# Designing a nanobody against a PqqD family protein

The target is a PqqD family protein from Bacillales. Its site combines a stretch of beta strand with neighbouring helices, where hydrophobic side chains lie among acidic ones.

Target sequence: MKINPYVRTVDEDGEKVLFDTKRGLFYGIDEIGADIWMGIESGLDMDAIFTLMQHKYAGVSRQQLYIDIETFIAELKRSKLIKKR

Starting nanobody: EVQLVESGGGLVQPGGSLRLSCAASGFDDIEFNPIHWVRRAPGKGEELVARIRPGYGVTYYADSVKGRFTISADISKNTAYLQMNSLRVEDTAVYYCARPAGPSFTSLLGNDFAHWGQGTLVTVSS

Structure prediction before any mutation:
Amino acid sequence: MKINPYVRTVDEDGEKVLFDTKRGLFYGIDEIGADIWMGIESGLDMDAIFTLMQHKYAGVSRQQLYIDIETFIAELKRSKLIKKR
Amino acid sequence: EVQLVESGGGLVQPGGSLRLSCAASGFDDIEFNPIHWVRRAPGKGEELVARIRPGYGVTYYADSVKGRFTISADISKNTAYLQMNSLRVEDTAVYYCARPAGPSFTSLLGNDFAHWGQGTLVTVSS
Repeated sequence: MKINPYVRTVDEDGEKVLFDTKRGLFYGIDEIGADIWMGIESGLDMDAIFTLMQHKYAGVSRQQLYIDIETFIAELKRSKLIKKR
Repeated sequence: EVQLVESGGGLVQPGGSLRLSCAASGFDDIEFNPIHWVRRAPGKGEELVARIRPGYGVTYYADSVKGRFTISADISKNTAYLQMNSLRVEDTAVYYCARPAGPSFTSLLGNDFAHWGQGTLVTVSS
């Protein structure tokens, strides 16, 4: 998974914002989304992101956490913020 | 379809307290979908007040309300709450509960909430 080069990350008053400079669109992401995004920025694959988040969110079932990570990644791809590879 | 119904607004003196409720209905559970409280004061735009993801135990508060407001949820009732303490005149607004389209961890900033309640008026006045 790879962040598209036209996407910028901006911190705004304690929130994280993704800016699509090509389309002029801003996306707010919460703490969960920010954890996944930072993993992608660091070049982690799905399994590595999942493992890190299991430790942070131990009260969430493994199945639900995996679904949520997949859902977010699908949203990022649909919005053209990331691409495969 | 998701419906959101706010209640608990009213008139209160400065320093007082109110508890707002947001009852969600439809097939979406609030456990893993975020619920937001948004307020609109007369002549002003929307302000995100608080957000909760109940299953993750993650909350957010605007700086203007930190230490005074508490967001919570009762998953079994599919209901979120906003406990507002130490109310000030500047807290006067219509309060809405809202959520983005779909089960998303992202939203477009600004007017990207797809589901809104009808609002409940909070008036803080002596």

All structures and outcomes here are predicted by a model, and none comes from an experiment. Residues are numbered sequentially along each chain, not by an antibody scheme.

At the start, the binder's CDR3 loop makes backbone hydrogen bonds to target strand residues Phe26 and Gly28 and reaches Phe72 and Glu75 on a helix. In CDR2, Arg51 and Arg53 form salt bridges with target Glu15 and Asp30 respectively, while Tyr56 lies against the helices. Phe32 of CDR1 touches target Gln64. Each mutant is made from the parent sequence, meaning the best design so far.

1. What happens when CDR3 takes the edits serine 107 to alanine and leucine 109 to proline? Predicted binding is about the same, and the parent sequence stays. Both positions lose their backbone hydrogen bonds to the target strand, and proline has no amide hydrogen to donate. A new backbone bond from binder Phe105 to target Asp30 may compensate.

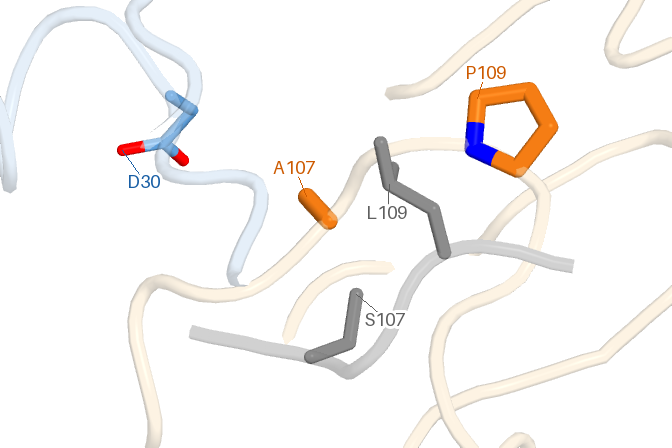
Serine 107 to alanine and leucine 109 to proline near target Asp30, with the old binder overlaid on the new pose, old side chains gray, new ones orange and target residues blue. Dashes in these pictures mark polar contacts in a single prediction; a bond that most other predictions lack is treated as absent in the text.

2. Does serine 107 to alanine matter alone? It leaves predicted binding essentially unchanged and is not kept. Alanine retains the bond to target Gly28, which uses the backbone and needs no hydroxyl.

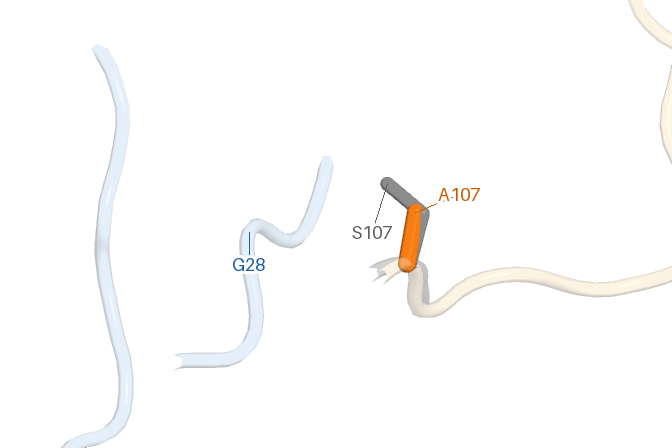
Serine 107 to alanine beside target Gly28.

3. What about changing leucines 108 and 109 to proline? Predicted binding holds level, so the parent sequence stands. Position 108 leaves target Leu25 and Tyr27, and position 109 only grazes target Phe26. Binder Phe32 and Ser107 gain packing against target Val60 and Gly28 respectively, which may offset the losses.

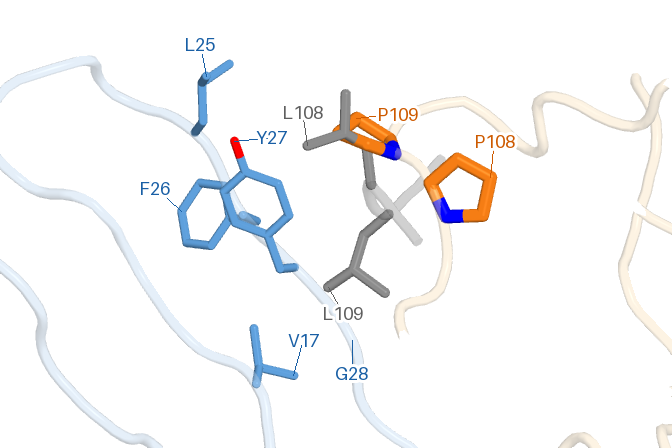
Leucines 108 and 109 to proline, with target Val17 and Leu25 through Gly28.

4. How does a mutant combining arginine 51 to threonine, tyrosine 56 to tryptophan and serine 104 to threonine fare? Predicted binding is weaker, and the edits are dropped. In the parent sequence, these residues make polar contacts with target Glu15, Asp68 and Glu75 respectively. The mutant cannot be placed reliably on the target, so its contacts are unknown, and no single edit can be blamed.

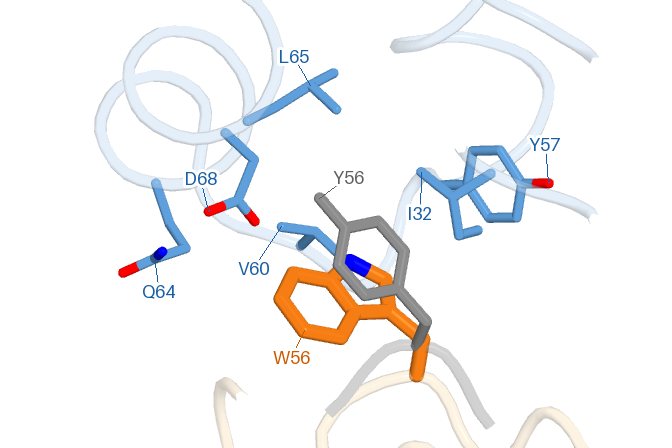
Tyrosine 56 to tryptophan, overlaid on the earlier pose, near target Ile32, Tyr57, Leu65 and Asp68.

5. What follows from arginine 51 to proline with serine 104 to aspartate? This mutant has weaker predicted binding and is set aside. Its position on the target is uncertain. Losing the salt bridge to target Glu15 could hurt, as could putting a negative charge where serine hydrogen-bonds to target Glu75.

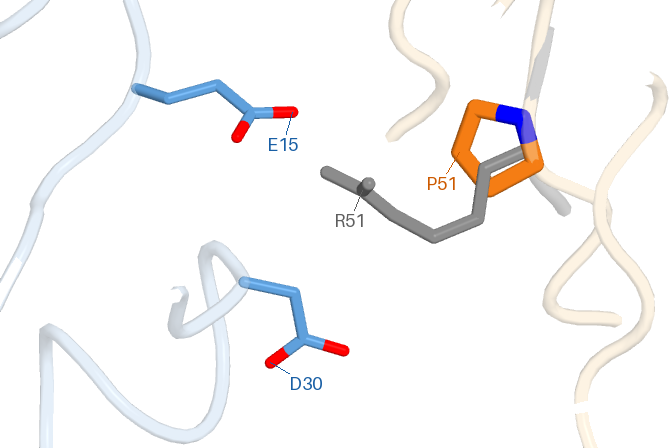
Arginine 51 to proline, overlaid on the earlier pose, near target Glu15 and Asp30.

6. What does threonine 106 to valine do in CDR3? Predicted binding is stronger, and this mutant becomes the parent sequence. Threonine touches target Ile29 and Phe72 and hydrogen-bonds to Glu75. Valine, with a methyl in place of the hydroxyl, keeps that packing, extends it to target Tyr27, Glu75 and Leu76, and bonds to Glu75 through its backbone. This largely hydrophobic patch seems to suit a small nonpolar side chain.

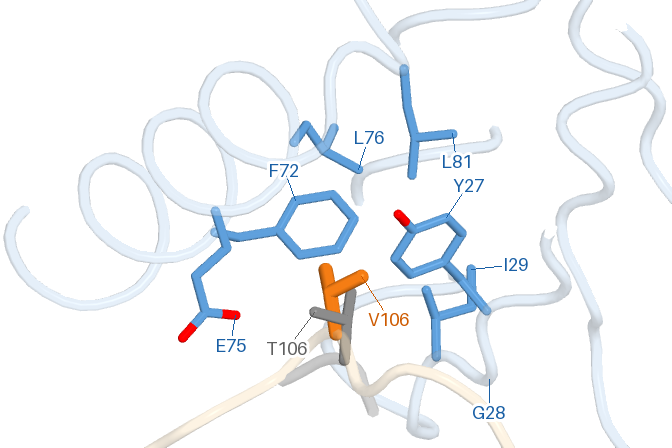
Threonine 106 to valine among target Tyr27, Ile29, Phe72, Glu75 and Leu76.

7. How about serine 107 to tryptophan together with leucine 109 to methionine? The pair gives stronger predicted binding, and both edits are carried forward. Tryptophan keeps the backbone bond to target Gly28 and adds packing across Gly28, Ile29 and Asp30. Methionine repeats leucine's contacts with target Val17 and Phe26 through Gly28. The broad indole ring is a plausible source of the gain, though neither edit is tested alone.

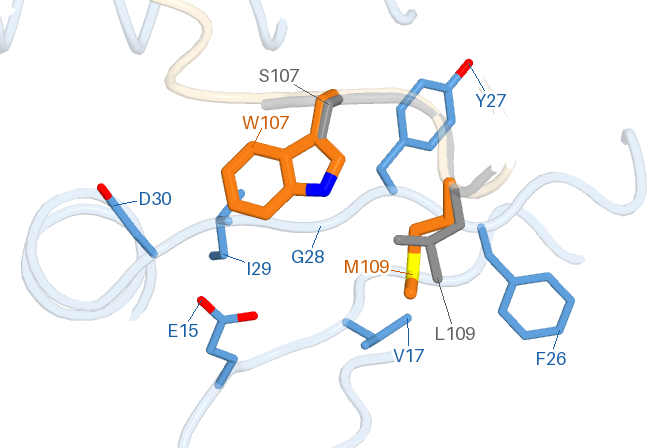
Serine 107 to tryptophan and leucine 109 to methionine along target Val17 and Phe26 through Asp30.

8. What comes of arginine 51 to threonine, tyrosine 56 to valine and valine 106 to tryptophan? Predicted binding is far weaker, and the parent sequence remains. No dependable bound arrangement emerges. Threonine cannot form the salt bridge to target Glu15, valine lacks the hydroxyl that tyrosine can offer target Asp68, and tryptophan may crowd the patch around target Phe72. Any of these could contribute.

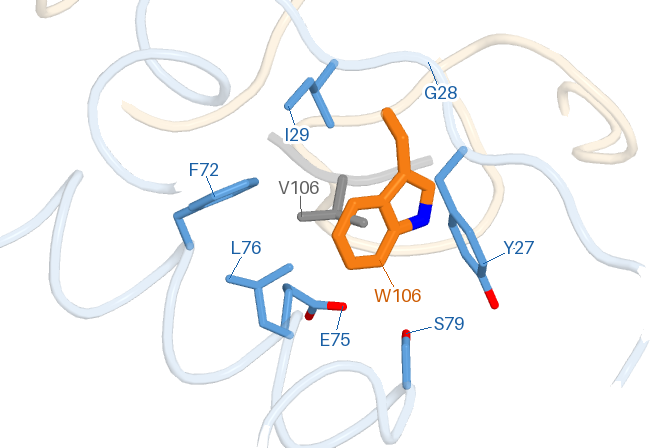
Valine 106 to tryptophan near target Tyr27, Ile29, Phe72 and Leu76.

9. Does phenylalanine 32 to tyrosine in CDR1 make a difference? It makes predicted binding weaker, so phenylalanine stays. Both rings rest against target Val60 and Gln64, and the contacts do not explain the cost of the added hydroxyl.

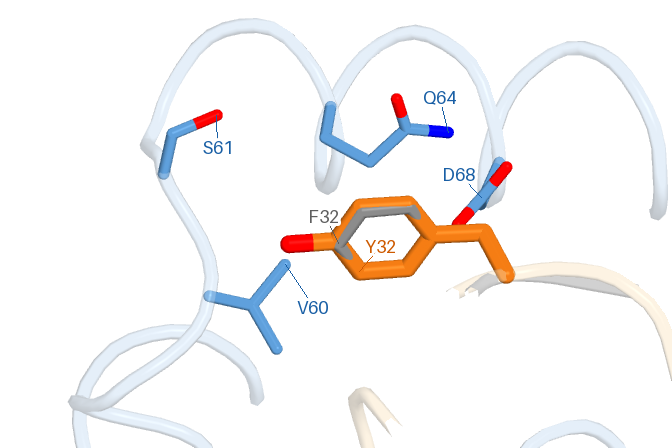
Phenylalanine 32 to tyrosine beside target Val60, Ser61, Gln64 and Asp68.

10. What if valine 106 returns to threonine while leucine 108 changes to tyrosine? Predicted binding becomes much weaker, and neither edit is kept. Threonine retains only target Ile29 from valine's contacts. Tyrosine merely brushes the strand where leucine lies against target Leu25 and Tyr27, and binder Phe105 loses its backbone bond to target Glu75. Mutant 6 suggests that the reversal accounts for some of the loss.

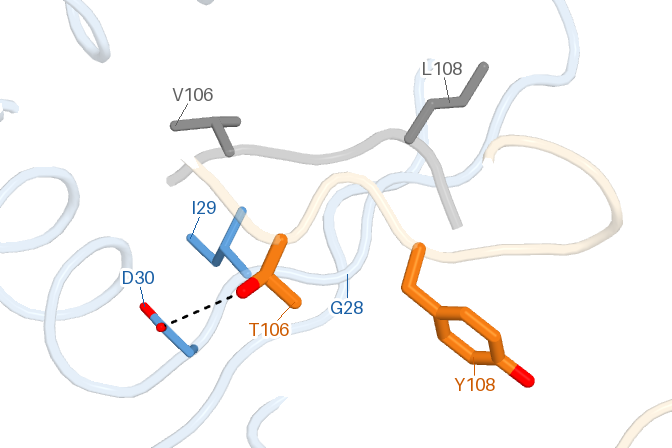
Valine 106 to threonine and leucine 108 to tyrosine, with the old binder overlaid on the new pose, near target Gly28, Ile29 and Asp30.

11. What is the effect of asparagine 111 to aspartate in CDR3? Predicted binding is about the same, and the parent sequence is retained. Neither residue makes lasting contact with the target, which probably explains why the added charge matters little.

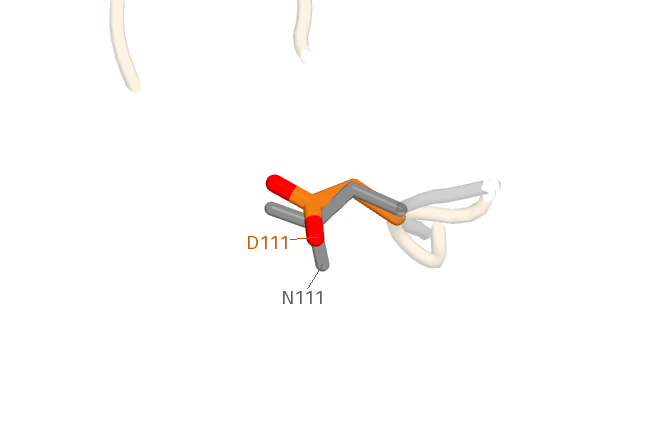
Asparagine 111 to aspartate, with no target residue close enough to draw.

12. How does valine 106 to lysine fare alongside leucine 108 to tyrosine? The result is far weaker predicted binding, and the mutant is discarded. Both positions trade steady packing for glancing contacts, and binder Met109 loses its backbone bond to target Phe26. Lysine forms no salt bridge with nearby target Glu75, and its charge may suit the hydrophobic patch poorly. The tyrosine's share cannot be separated out.

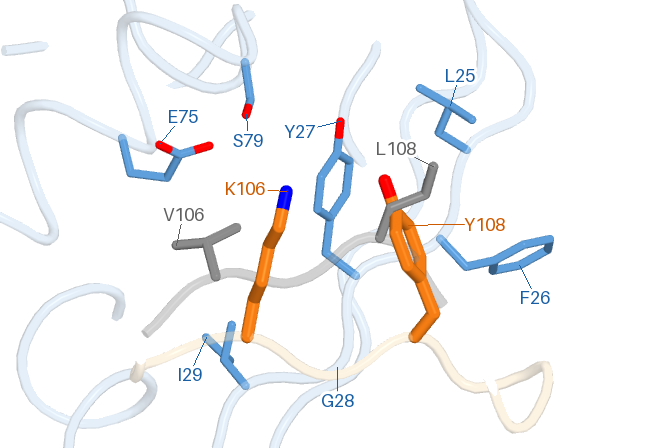
Valine 106 to lysine and leucine 108 to tyrosine near target Leu25 through Ile29, Glu75 and Ser79.

13. What happens with glycine 102 to serine, asparagine 111 to aspartate and aspartate 112 to proline? Predicted binding is stronger, and all three edits join the parent sequence. None of these CDR3 positions steadily touches the target before or after. Binder Phe105, however, gives up target Thr71 and Glu75, gaining packing against Asp30 and Ile32 and a backbone bond to Asp30. Removing glycine and adding proline both restrict a backbone, so the edits may act through loop shape.

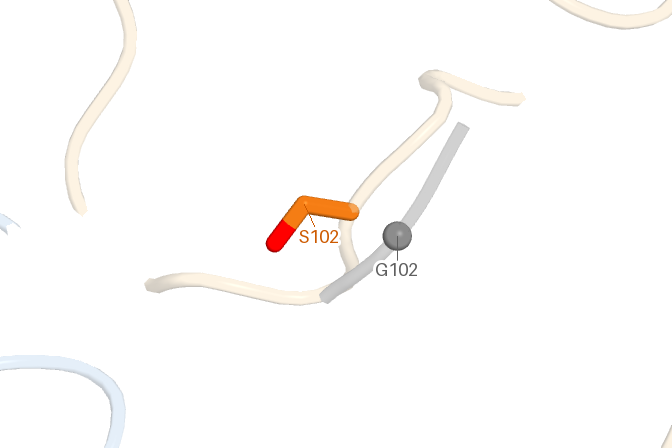
Glycine 102 to serine, with no target residue near enough to show.

14. What does methionine 109 to tryptophan bring? Predicted binding is much weaker, so methionine stays. Tryptophan keeps the backbone bond to target Phe26 but loses contact with Tyr27, while binder Val106 exchanges target Leu76 for Ile29. The rigid ring may displace the loop, though these modest changes hardly explain so large a drop.

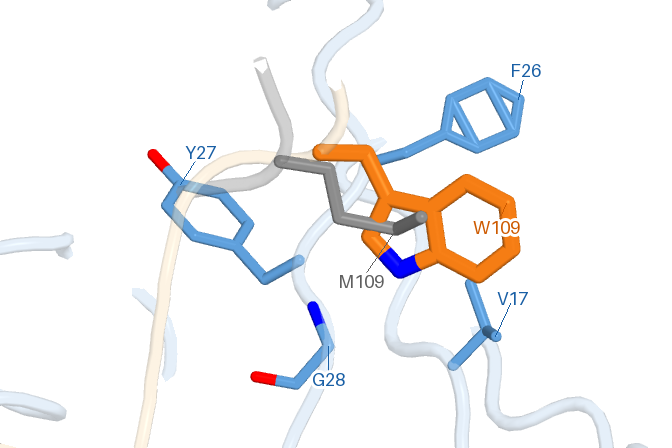
Methionine 109 to tryptophan beside target Val17, Phe26, Tyr27 and Gly28.

15. How does the binder respond to phenylalanine 32 to isoleucine? Its predicted binding is far weaker, and the edit is dropped. Isoleucine touches target Gln64 but no longer reaches Val60. Together with the tyrosine mutant, this suggests a preference for a flat ring without a polar tip.

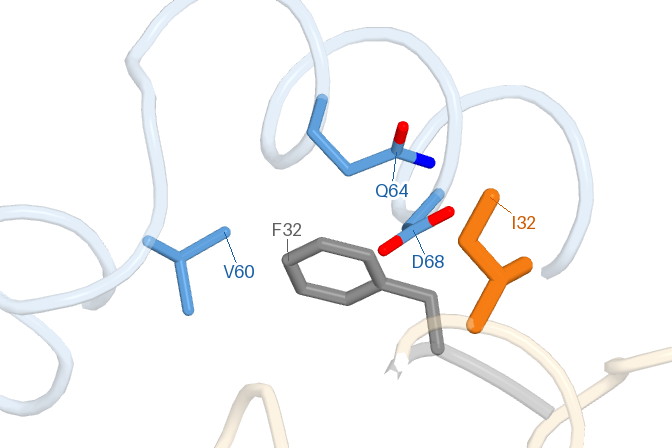
Phenylalanine 32 to isoleucine near target Val60, Gln64 and Asp68.

16. What results from arginine 53 to histidine with tryptophan 107 to isoleucine? Much weaker predicted binding leaves the parent sequence in place. Histidine touches target Ile32 but loses arginine's salt bridge to Asp30. Isoleucine keeps the backbone bond to target Gly28 without tryptophan's packing across Gly28 to Asp30. Either loss, or both, may be responsible.

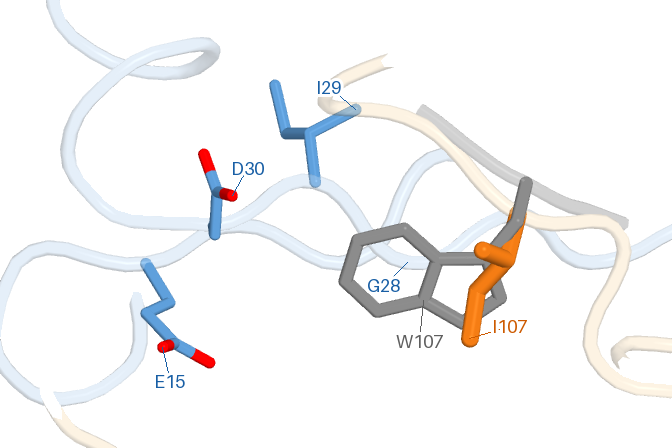
Tryptophan 107 to isoleucine near target Glu15, Gly28, Ile29 and Asp30.

The best design overall is mutant 13, with far stronger predicted binding than the starting nanobody. It differs from the start by Ser102, Val106, Trp107, Met109, Asp111 and Pro112.

Final sequence: EVQLVESGGGLVQPGGSLRLSCAASGFDDIEFNPIHWVRRAPGKGEELVARIRPGYGVTYYADSVKGRFTISADISKNTAYLQMNSLRVEDTAVYYCARPASPSFVWLMGDPFAHWGQGTLVTVSS

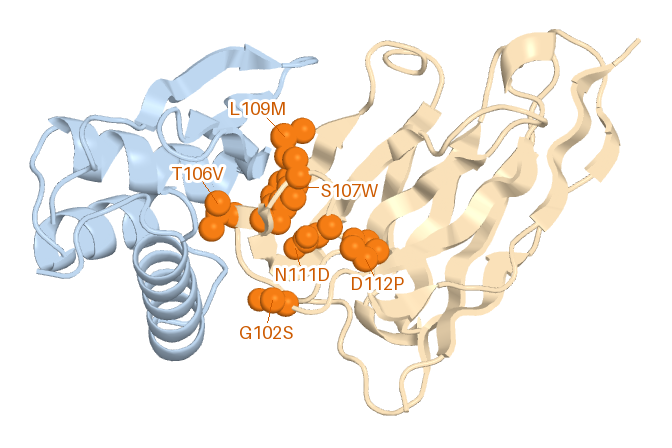
The whole final complex, with the target pale blue, the binder pale orange and side chains that differ from the start shown as orange spheres.

Against this target, the predictions favor a CDR3 that pairs its backbone with target Phe26, Gly28 and Asp30 and covers the nearby surface with hydrophobic side chains. On the binder, that means an aromatic Phe105 against the helices, a small nonpolar Val106 beside target Phe72 and Leu76, and a broad Trp107 paired with a flexible Met109 along the strand. Binder Leu108 covers target Leu25 and Tyr27, and loop residues outside the interface appear to help as a group. In the other loops, the favored design keeps a plain aromatic ring at Phe32, a positive Arg53 opposite target Asp30, and Tyr56, which both packs against the helices and hydrogen-bonds to target Asp68.

The predictions disfavor tyrosine or isoleucine at binder position 32, threonine at 106 and tryptophan at 109. Other warnings come only from combined edits and are less certain: lysine or tryptophan at 106, isoleucine at 107, tyrosine at 108, and replacing Arg51, Arg53, Tyr56 or Ser104.